The target is a Fido domain-containing protein from the Methanosarcinales, a group of archaea. Its binding site is a largely helical surface, bordered by loops, that mixes nonpolar and charged side chains.

Target sequence: MDGLIREVAESRMQPIVTAAFLHHRFVEIHPFTDGNGRVARLLANLYLIANDYPPVVIRTEDRGKYYKCLRSADAGDPVPFAGFIVKSVDESLTLYISIFGGADELVPLKKLVKWVPYSQEYLSLLARRGALDAVKIGSVWHSSRRAVERYVERLRG

Starting binder, a 92-residue minibinder: HLTKKEKKRRKKIEKLMRLIARVAKKQMELIRLLAPKFTPKDKEFVKKILYNIIRTLQNMVDFGGDDVERYKELIEEAKDLLRDLGFDPVVN

Here is the predicted structure of the unmutated complex.
């Protein structure tokens, strides 16, 4: 591995790249009998959320590339896997720019509870899980009235 | 002086840097879309994001490659956004 990748990892690596490396290191350590990949994905998403990035979901059509990138990391080349995670975040940001580029006002979740039958705590859970179109600014999740109303509409069918 | 193996690694890193630059551009686009509604607390948080973007892009400029001028343009964009939010664009 090149010195630049190590230097980035050691000094102040970009958080998305850090999430990818943490994910791979967990899978490589293999601390559990079963479910190591699932736990690694959860930890990477928790790290992304803690650093104010949206969580990523690996689509069924992307599973082959996901595992191919992990095998390259196992063989000592983690760059393709970092790229896979960065691209997944890029796609999530594209979605949020499309959603929030419209007329809807972005407000803290506490101001949205009057439009839906949910608590602020539940809206926060939905935002953390990527089920609600939301963005974390500082320590506070923000979304729009339209986004929460769309979520409620989806459930009612 | 670079070996064939080192040239291949360098090309993979440059591809990763282009993806990171694309993410940085989208982060700034989202910040600009949301900026009219920022509280002072939001501005302080976004300041930290923009400083990280500048630091990351500067490391990528220092690495070199075909896209250095694009990374410099993005650094200037991030600095302009910091100024628009009322902050000093100098990063320590």
């Amino acid at each position: 591995m090149d010195g630049l990748i190590r230097e980035v990892a050691e000094s102040r690596m970009q958080p998305i790249v850090t999430a990818a490396f943490l994910h791979h290191r967990f899978v490589e350590i293999h601390p559990f009998t079963d479910g190591n990949g699932r736990v690694a994905r959860l930890l990477a998403n928790l790290y992304l959320i803690a650093n104010d990035y949206p969580p990523v979901v690996i689509r069924t059509e992307d599973r082959g590339k996901y595992y191919k990138c992990l095998r390259s990391a196992d063989a000592g080349d983690p760059v393709p896997f970092a790229g896979f995670i960065v691209k997944s975040v890029d796609e999530s940001l594209t979605l949020y720019i499309s959603i929030f580029g419209g007329a809807d006002e972005l407000v803290p979740l506490k101001k949205l509870v009057k439009w839906v039958p949910y608590s602020q705590e539940y809206l926060s859970l939905l935002a953390r899980r990527g089920a609600l179109d939301a963005v974390k600014i500082g320590s506070v999740w923000h979304s729009s009235r339209r986004a929460v109303e769309r979520y409620v509409e989806r459930l009612r069918g | 002086h670079l070996t064939k193996k080192e040239k291949k690694r360098r090309k993979k890193i440059e591809k990763l840097m282009r993806l990171i630059a694309r993410v940085a551009k989208k982060q700034m686009e989202l910040i600009r879309l949301l900026a009219p509604k920022f509280t002072p607390k939001d501005k302080e948080f976004v300041k930290k994001i923009l400083y990280n973007i500048i630091r990351t892009l500067q490391n990528m400029v220092d690495f070199g490659g075909d896209d250095v001028e694009r990374y410099k343009e993005l650094i200037e964009e991030a600095k302009d956004l910091l100024r628009d939010l009322g902050f000093d664009p100098v990063v320590n």

The binder's first helix initially lies along target residues V79, V86, D90, L93 and I97. All structures and effects described here come from computed predictions, not measurements. Mutations are always in the binder, and each step is compared with the working design, the best so far.

Q: True or false: I13Y weakens predicted binding.

A: False, predicted binding strengthens, and Y13 enters the working design. In the first helix, I13 only grazes target V79, whereas tyrosine rests against it as the binder shifts position. The longer aromatic side chain probably covers this nonpolar spot better.

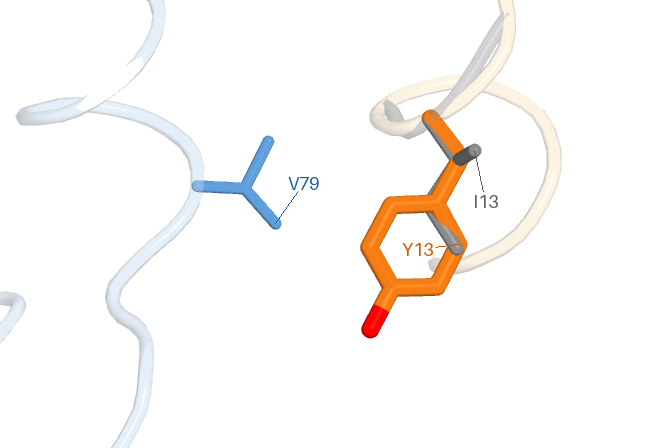
I13Y beside target V79, with the old side chain gray, the new one orange and target residues blue. Only one of the repeated predictions is pictured each time, with dashes for its possible hydrogen bonds; the text counts only contacts that most of the models share.

Q: Is L33S a predicted upgrade or downgrade for binding?

A: A large downgrade. L33, late in the first helix, lies against target I97 and G101; with serine, the binder cannot be placed reliably. Glycine leaves room for a leucine to nestle against the target, and a small polar side chain probably cannot fill that space.

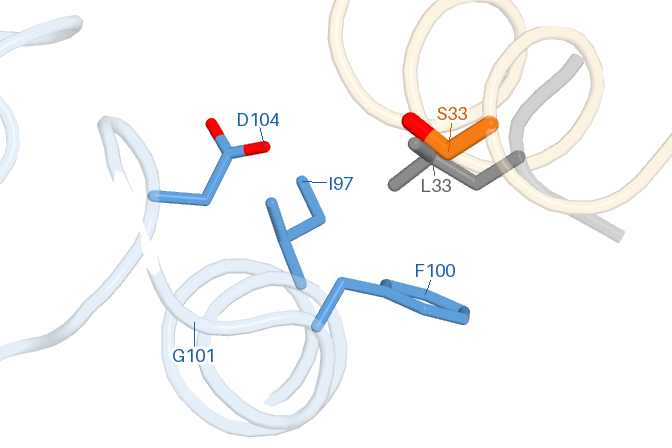
L33S near target I97, F100 and G101.

Q: Does Q27R strengthen the binder's modelled hold?

A: Yes, and R27 joins the working design. Midway along the first helix, Q27 rests on target Y53. Arginine keeps that contact, hydrogen-bonds to Y53 and the backbone of target D52, and leans on target L93. It seems to suit this spot by combining a long nonpolar stem with a tip rich in hydrogen-bond donors.

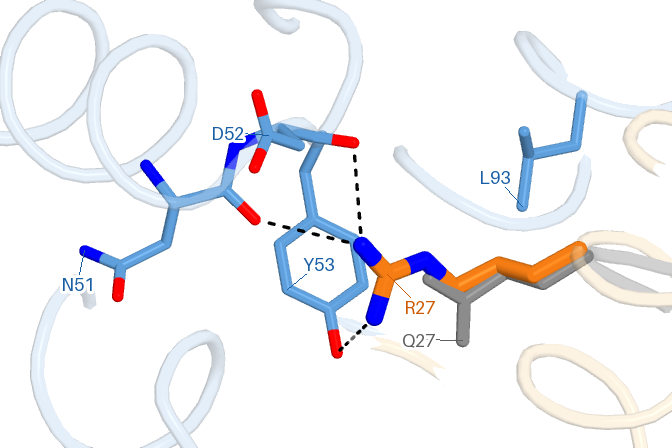
Q27R among target D52, Y53 and L93.

Q: Does L16T+L33Q tend to improve or spoil predicted binding?

A: It spoils it badly, leaving no dependable binding arrangement. Binder L16 covers target V79 and A82, while binder L33 covers target I97 and G101. Making both more polar plausibly loosens both ends of the contact strip, though their separate effects are unknown.

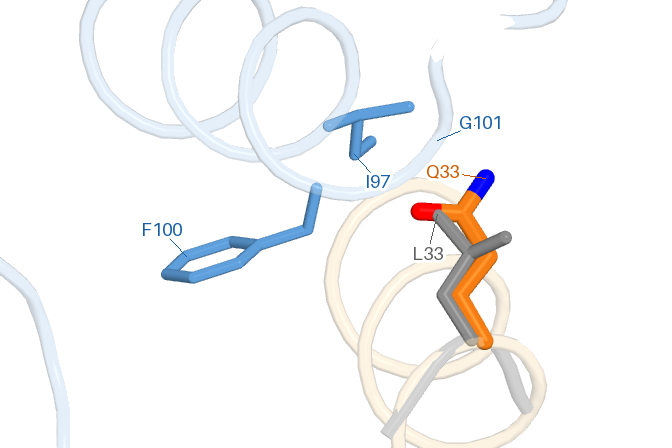
L33Q near target I97, F100 and G101, overlaid on the earlier design's pose.

Q: Is V23W expected to outperform the working design at binding?

A: No, it underperforms by far. Binder V23 sits at the heart of the interface, among target I16, Y53, V89, D90 and L93. Tryptophan instead meets target P54, L93, Y96 and I97, with the binder docked differently. The ring is probably too large for the space valine occupies.

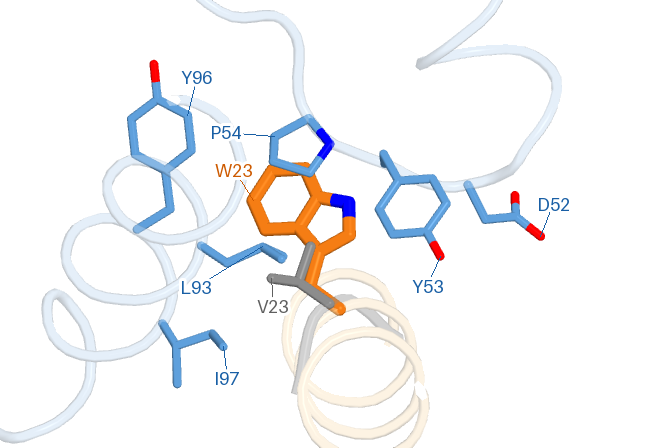
V23W with target Y53, P54, L93, Y96 and I97, the old binder overlaid on the new pose.

Q: True or false: I20W+K26Q weakens predicted binding.

A: True, severely, and the binder's placement becomes uncertain. Binder I20 touches target Q14 and V86. Binder K26 lies across target L93 and I97, forms a salt bridge with D90 and hydrogen-bonds to T94. Tryptophan may crowd the first site, and neutral glutamine cannot form the salt bridge; either could be responsible.

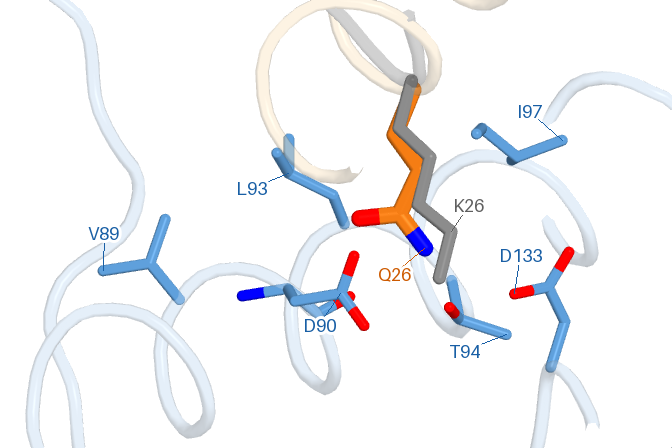
K26Q near target D90, L93, T94 and I97, overlaid on the earlier design's pose.

Q: Is K26R a predicted upgrade or downgrade?

A: A downgrade. Arginine preserves lysine's salt bridge to target D90, its hydrogen bond to T94 and its contacts with L93 and I97. Nearby, binder R22 settles against target D90, but binder V23 loses target L93 and binder E29 loses target I97. The broader tip may disturb its neighbours, so matching the charge appears insufficient.

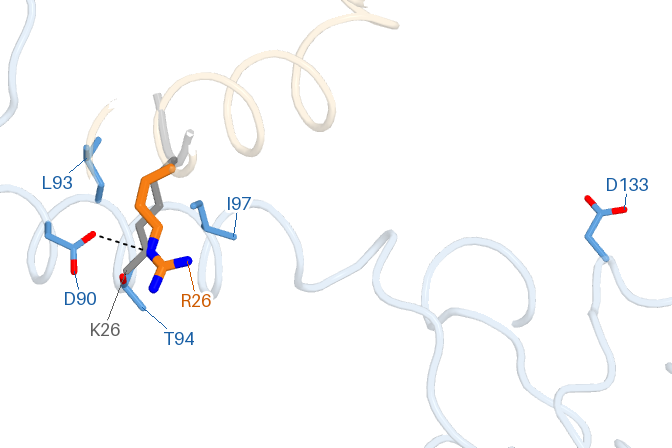
K26R among target D90, L93, T94 and I97.

Q: Does L16Q+R27S strengthen the modelled hold?

A: No, it weakens greatly, and no credible placement emerges. Glutamine brings a polar group to the patch at target V79 and A82, while serine lacks arginine's reach toward target D52 and Y53. Both are plausible costs that this step cannot separate.

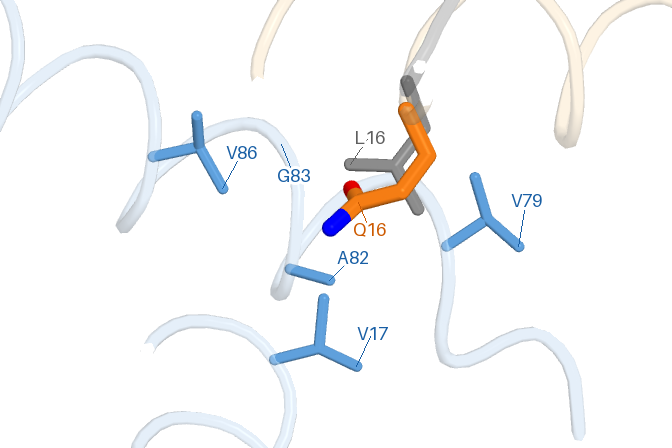
L16Q near target V79 and A82, overlaid on the earlier design's pose.

Q: Does R22K+R27Q tend to improve or spoil predicted binding?

A: It tends to spoil it. In a shifted pose, binder K22 keeps arginine's salt bridge to target D90, adds one to D133 and hydrogen-bonds to the G130 backbone. Binder Q27, however, loses the hydrogen bonds to target D52 and Y53 and only brushes D52 and L93. Since this reverses an earlier gain, position 27 is the likelier cause, although R22K is not tested alone.

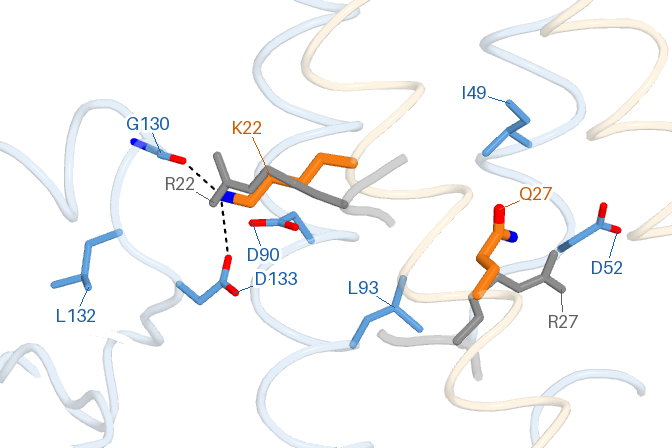
R22K+R27Q with target D52, D90, L93, G130 and D133.

Q: Is R22M+V23I expected to outperform the working design?

A: No, it falls far behind, with no trustworthy docking. Methionine cannot keep binder R22's salt bridge to target D90, and isoleucine adds bulk where valine nestles among target I16, Y53 and V89. Crowding would agree with V23W, but the lost charge could matter as much.

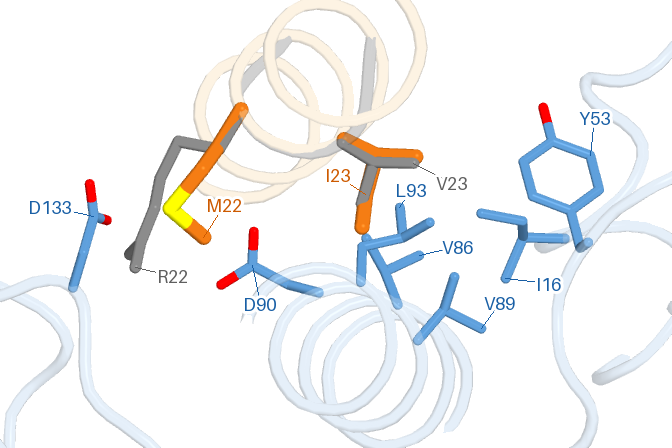
R22M+V23I near target Y53, V89, D90 and L93, overlaid on the earlier design's pose.

Q: True or false: L34K weakens predicted binding.

A: True. Near the end of the first helix, L34 rests on target F100, which lysine hardly reaches. Binder V23 also loses target V89, although binder T56 gains contact with target Q14. The aromatic ring apparently prefers a branched nonpolar partner to a flexible charged one.

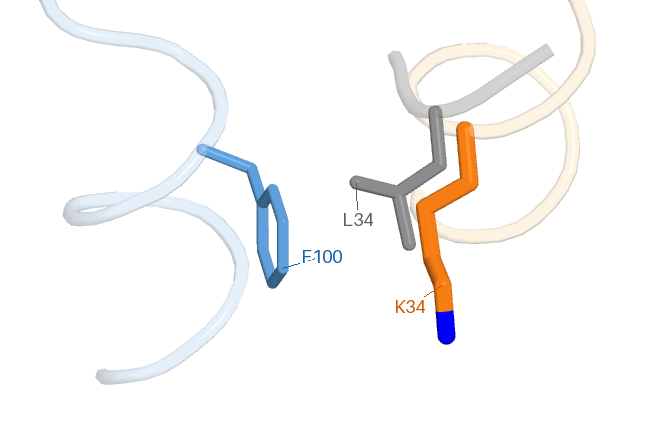
L34K beside target F100.

Q: Is L16R+R27K a predicted upgrade or downgrade?

A: A large downgrade. Binder R16 gives up target V79 and A82 without finding a lasting partner. The binder docks differently, with K27 leaving target D52 and Y53 for D90, L93, T94 and I97, the site K26 holds in the working design. Charge at position 16 may dislodge the helix, but lysine at 27 could also contribute.

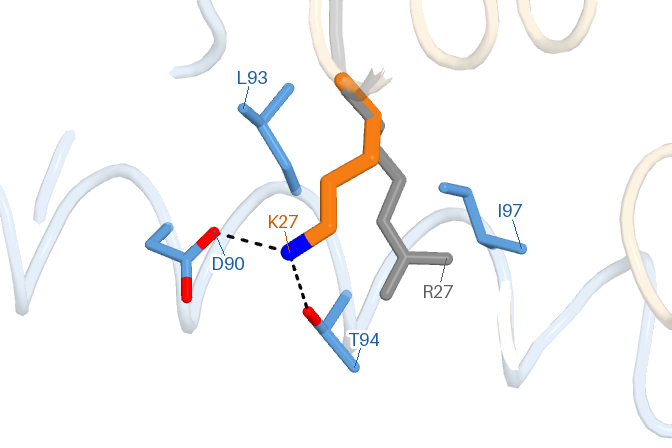
R27K with target D90, L93, T94 and I97, the old binder overlaid on the new pose.

Q: Does E29M+L30F strengthen the modelled hold?

A: No, it gets weaker. Binder position 29 trades target I97 for D133. Binder L30 lies against target Y96, I97 and F100, whereas phenylalanine meets L93 and I97. As the pose shifts, binder R32, L33 and P36 gain outlying contacts, but the central V23 loses target Y53, V89 and L93. The rigid ring may lever the helix out of place, though neither mutation is isolated.

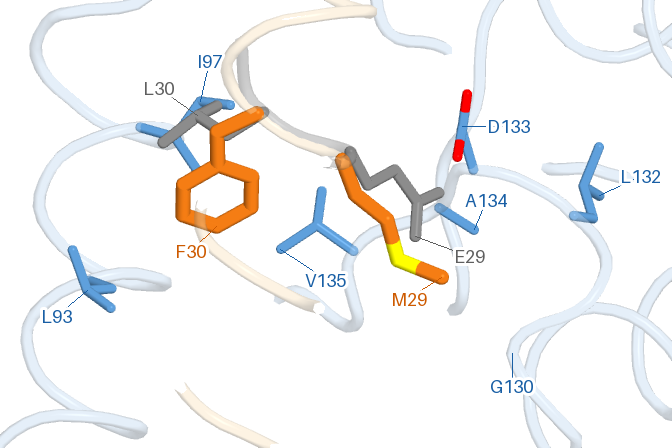
E29M+L30F with target L93, I97 and D133, the old binder overlaid on the new pose.

Q: Does L19K tend to improve or spoil predicted binding?

A: It spoils it severely. Binder L19 fits against target G83 and V86; with lysine, no convincing complex forms in the prediction. This close-fitting nonpolar patch probably offers nothing to compensate a buried charge.

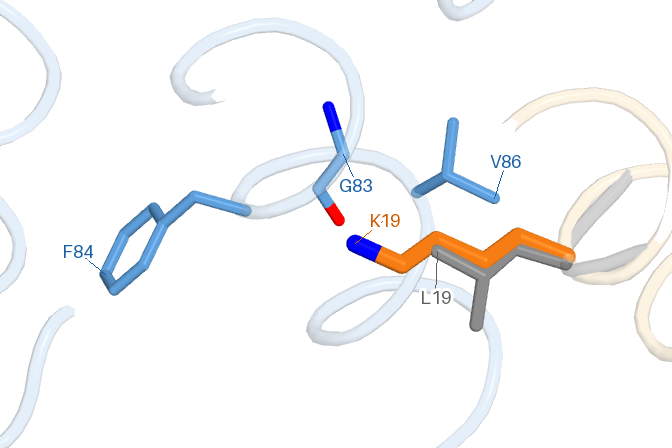
L19K near target G83 and V86, overlaid on the earlier design's pose.

Q: Is R27W expected to outperform the working design?

A: No, it underperforms. Tryptophan spreads over target D52, Y53, P54 and L93 but lacks arginine's hydrogen bonds. The binder shifts: its N52 gains a hydrogen bond to target D52, while its I20 and V23 lose target Q14 and I16, respectively. Bulk seems a poor substitute for well-placed polar contacts here.

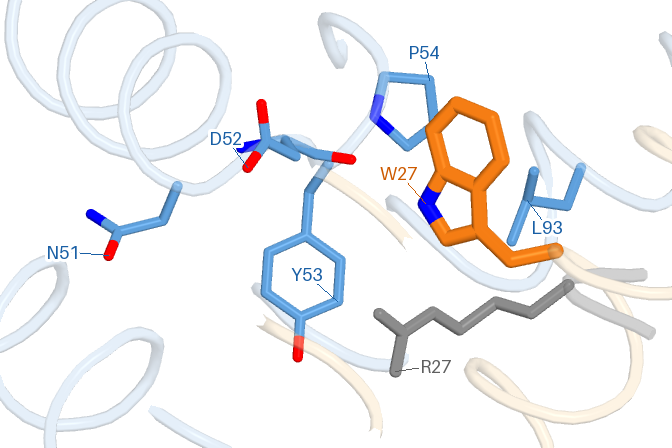
R27W among target D52, Y53, P54 and L93.

Q: True or false: E29M+K48R weakens predicted binding.

A: False, predicted binding strengthens, and both enter the working design. Binder M29 keeps glutamate's contact with target I97 and extends to D133, A134 and V135, plausibly helped by shedding a negative charge near the aspartate. In the second helix, K48 has no lasting target partner, but arginine forms a salt bridge with target D52. The shifted pose also lets binder K25 pair with target D133 and hydrogen-bond to the G130 backbone. E29M also appears in a weaker variant, so neither mutation can claim the gain alone.

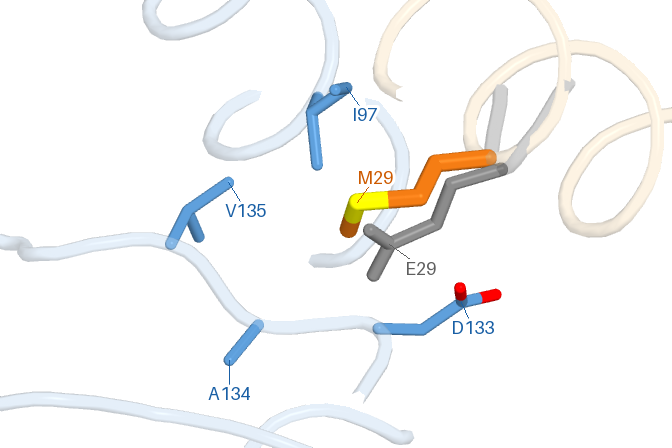
E29M with target I97, D133, A134 and V135, the old binder overlaid on the new pose.

Q: Is T56S a predicted upgrade or downgrade?

A: Neither; it is a sideways move and is not kept. In the second helix, threonine and serine both merely skim target Q14, so the missing methyl group probably contributes little.

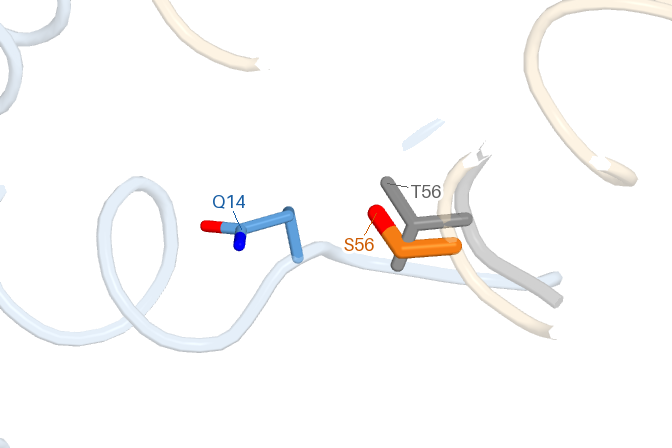
T56S beside target Q14.

Q: Does F63P strengthen the modelled hold?

A: No, it stays roughly level, and the working design keeps F63. Neither residue at this second-helix position makes sustained contact with the target. Proline can disrupt a helix, but no cost to predicted binding shows here.

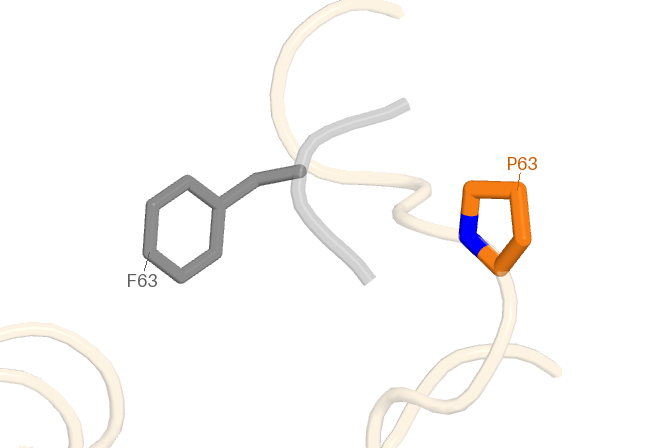
F63P, with no target residue close enough to be drawn.

The best design overall is I13Y+Q27R+E29M+K48R. It is predicted to bind far better than the start, with a confidently modelled interface, although Y13's contact with target V79 is no longer among its steady contacts.

Final sequence: HLTKKEKKRRKKYEKLMRLIARVAKKRMMLIRLLAPKFTPKDKEFVKRILYNIIRTLQNMVDFGGDDVERYKELIEEAKDLLRDLGFDPVVN

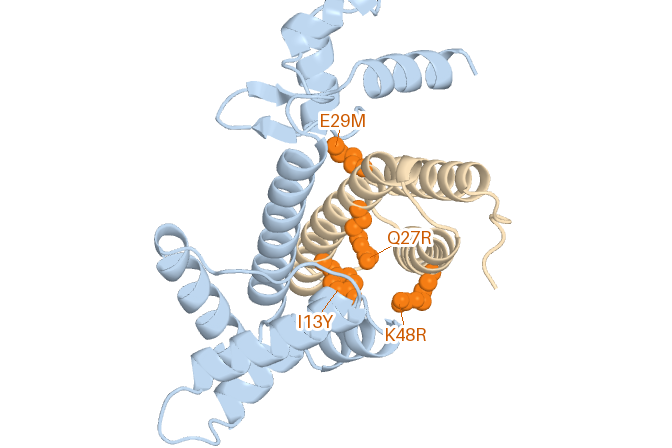
The final complex, with the target pale blue, the binder pale orange and the mutated side chains as orange spheres.

For this target, the predictions favor a first helix with a closely fitted nonpolar face. Binder L19 against target G83 and V86, compact V23 at the centre, L33 against target I97 and G101, and L34 against target F100 have the clearest support. Binder L16, I20 and L30 also look worth keeping, though they are changed only in pairs.

Around that face, the predictions favor long, positively charged binder side chains: K26 for target D90 and T94, and R27 for target Y53 and the D52 backbone. Binder M29 and R48 help as a pair, reaching target D133 to V135 and D52, respectively, and tyrosine is preferred to isoleucine at binder position 13. Binder positions 56 and 63 tolerate the mutations tried. The changes to avoid are polar or charged residues on the nonpolar face, tryptophan at 23 or 27, and even the conservative swap of lysine for arginine at 26.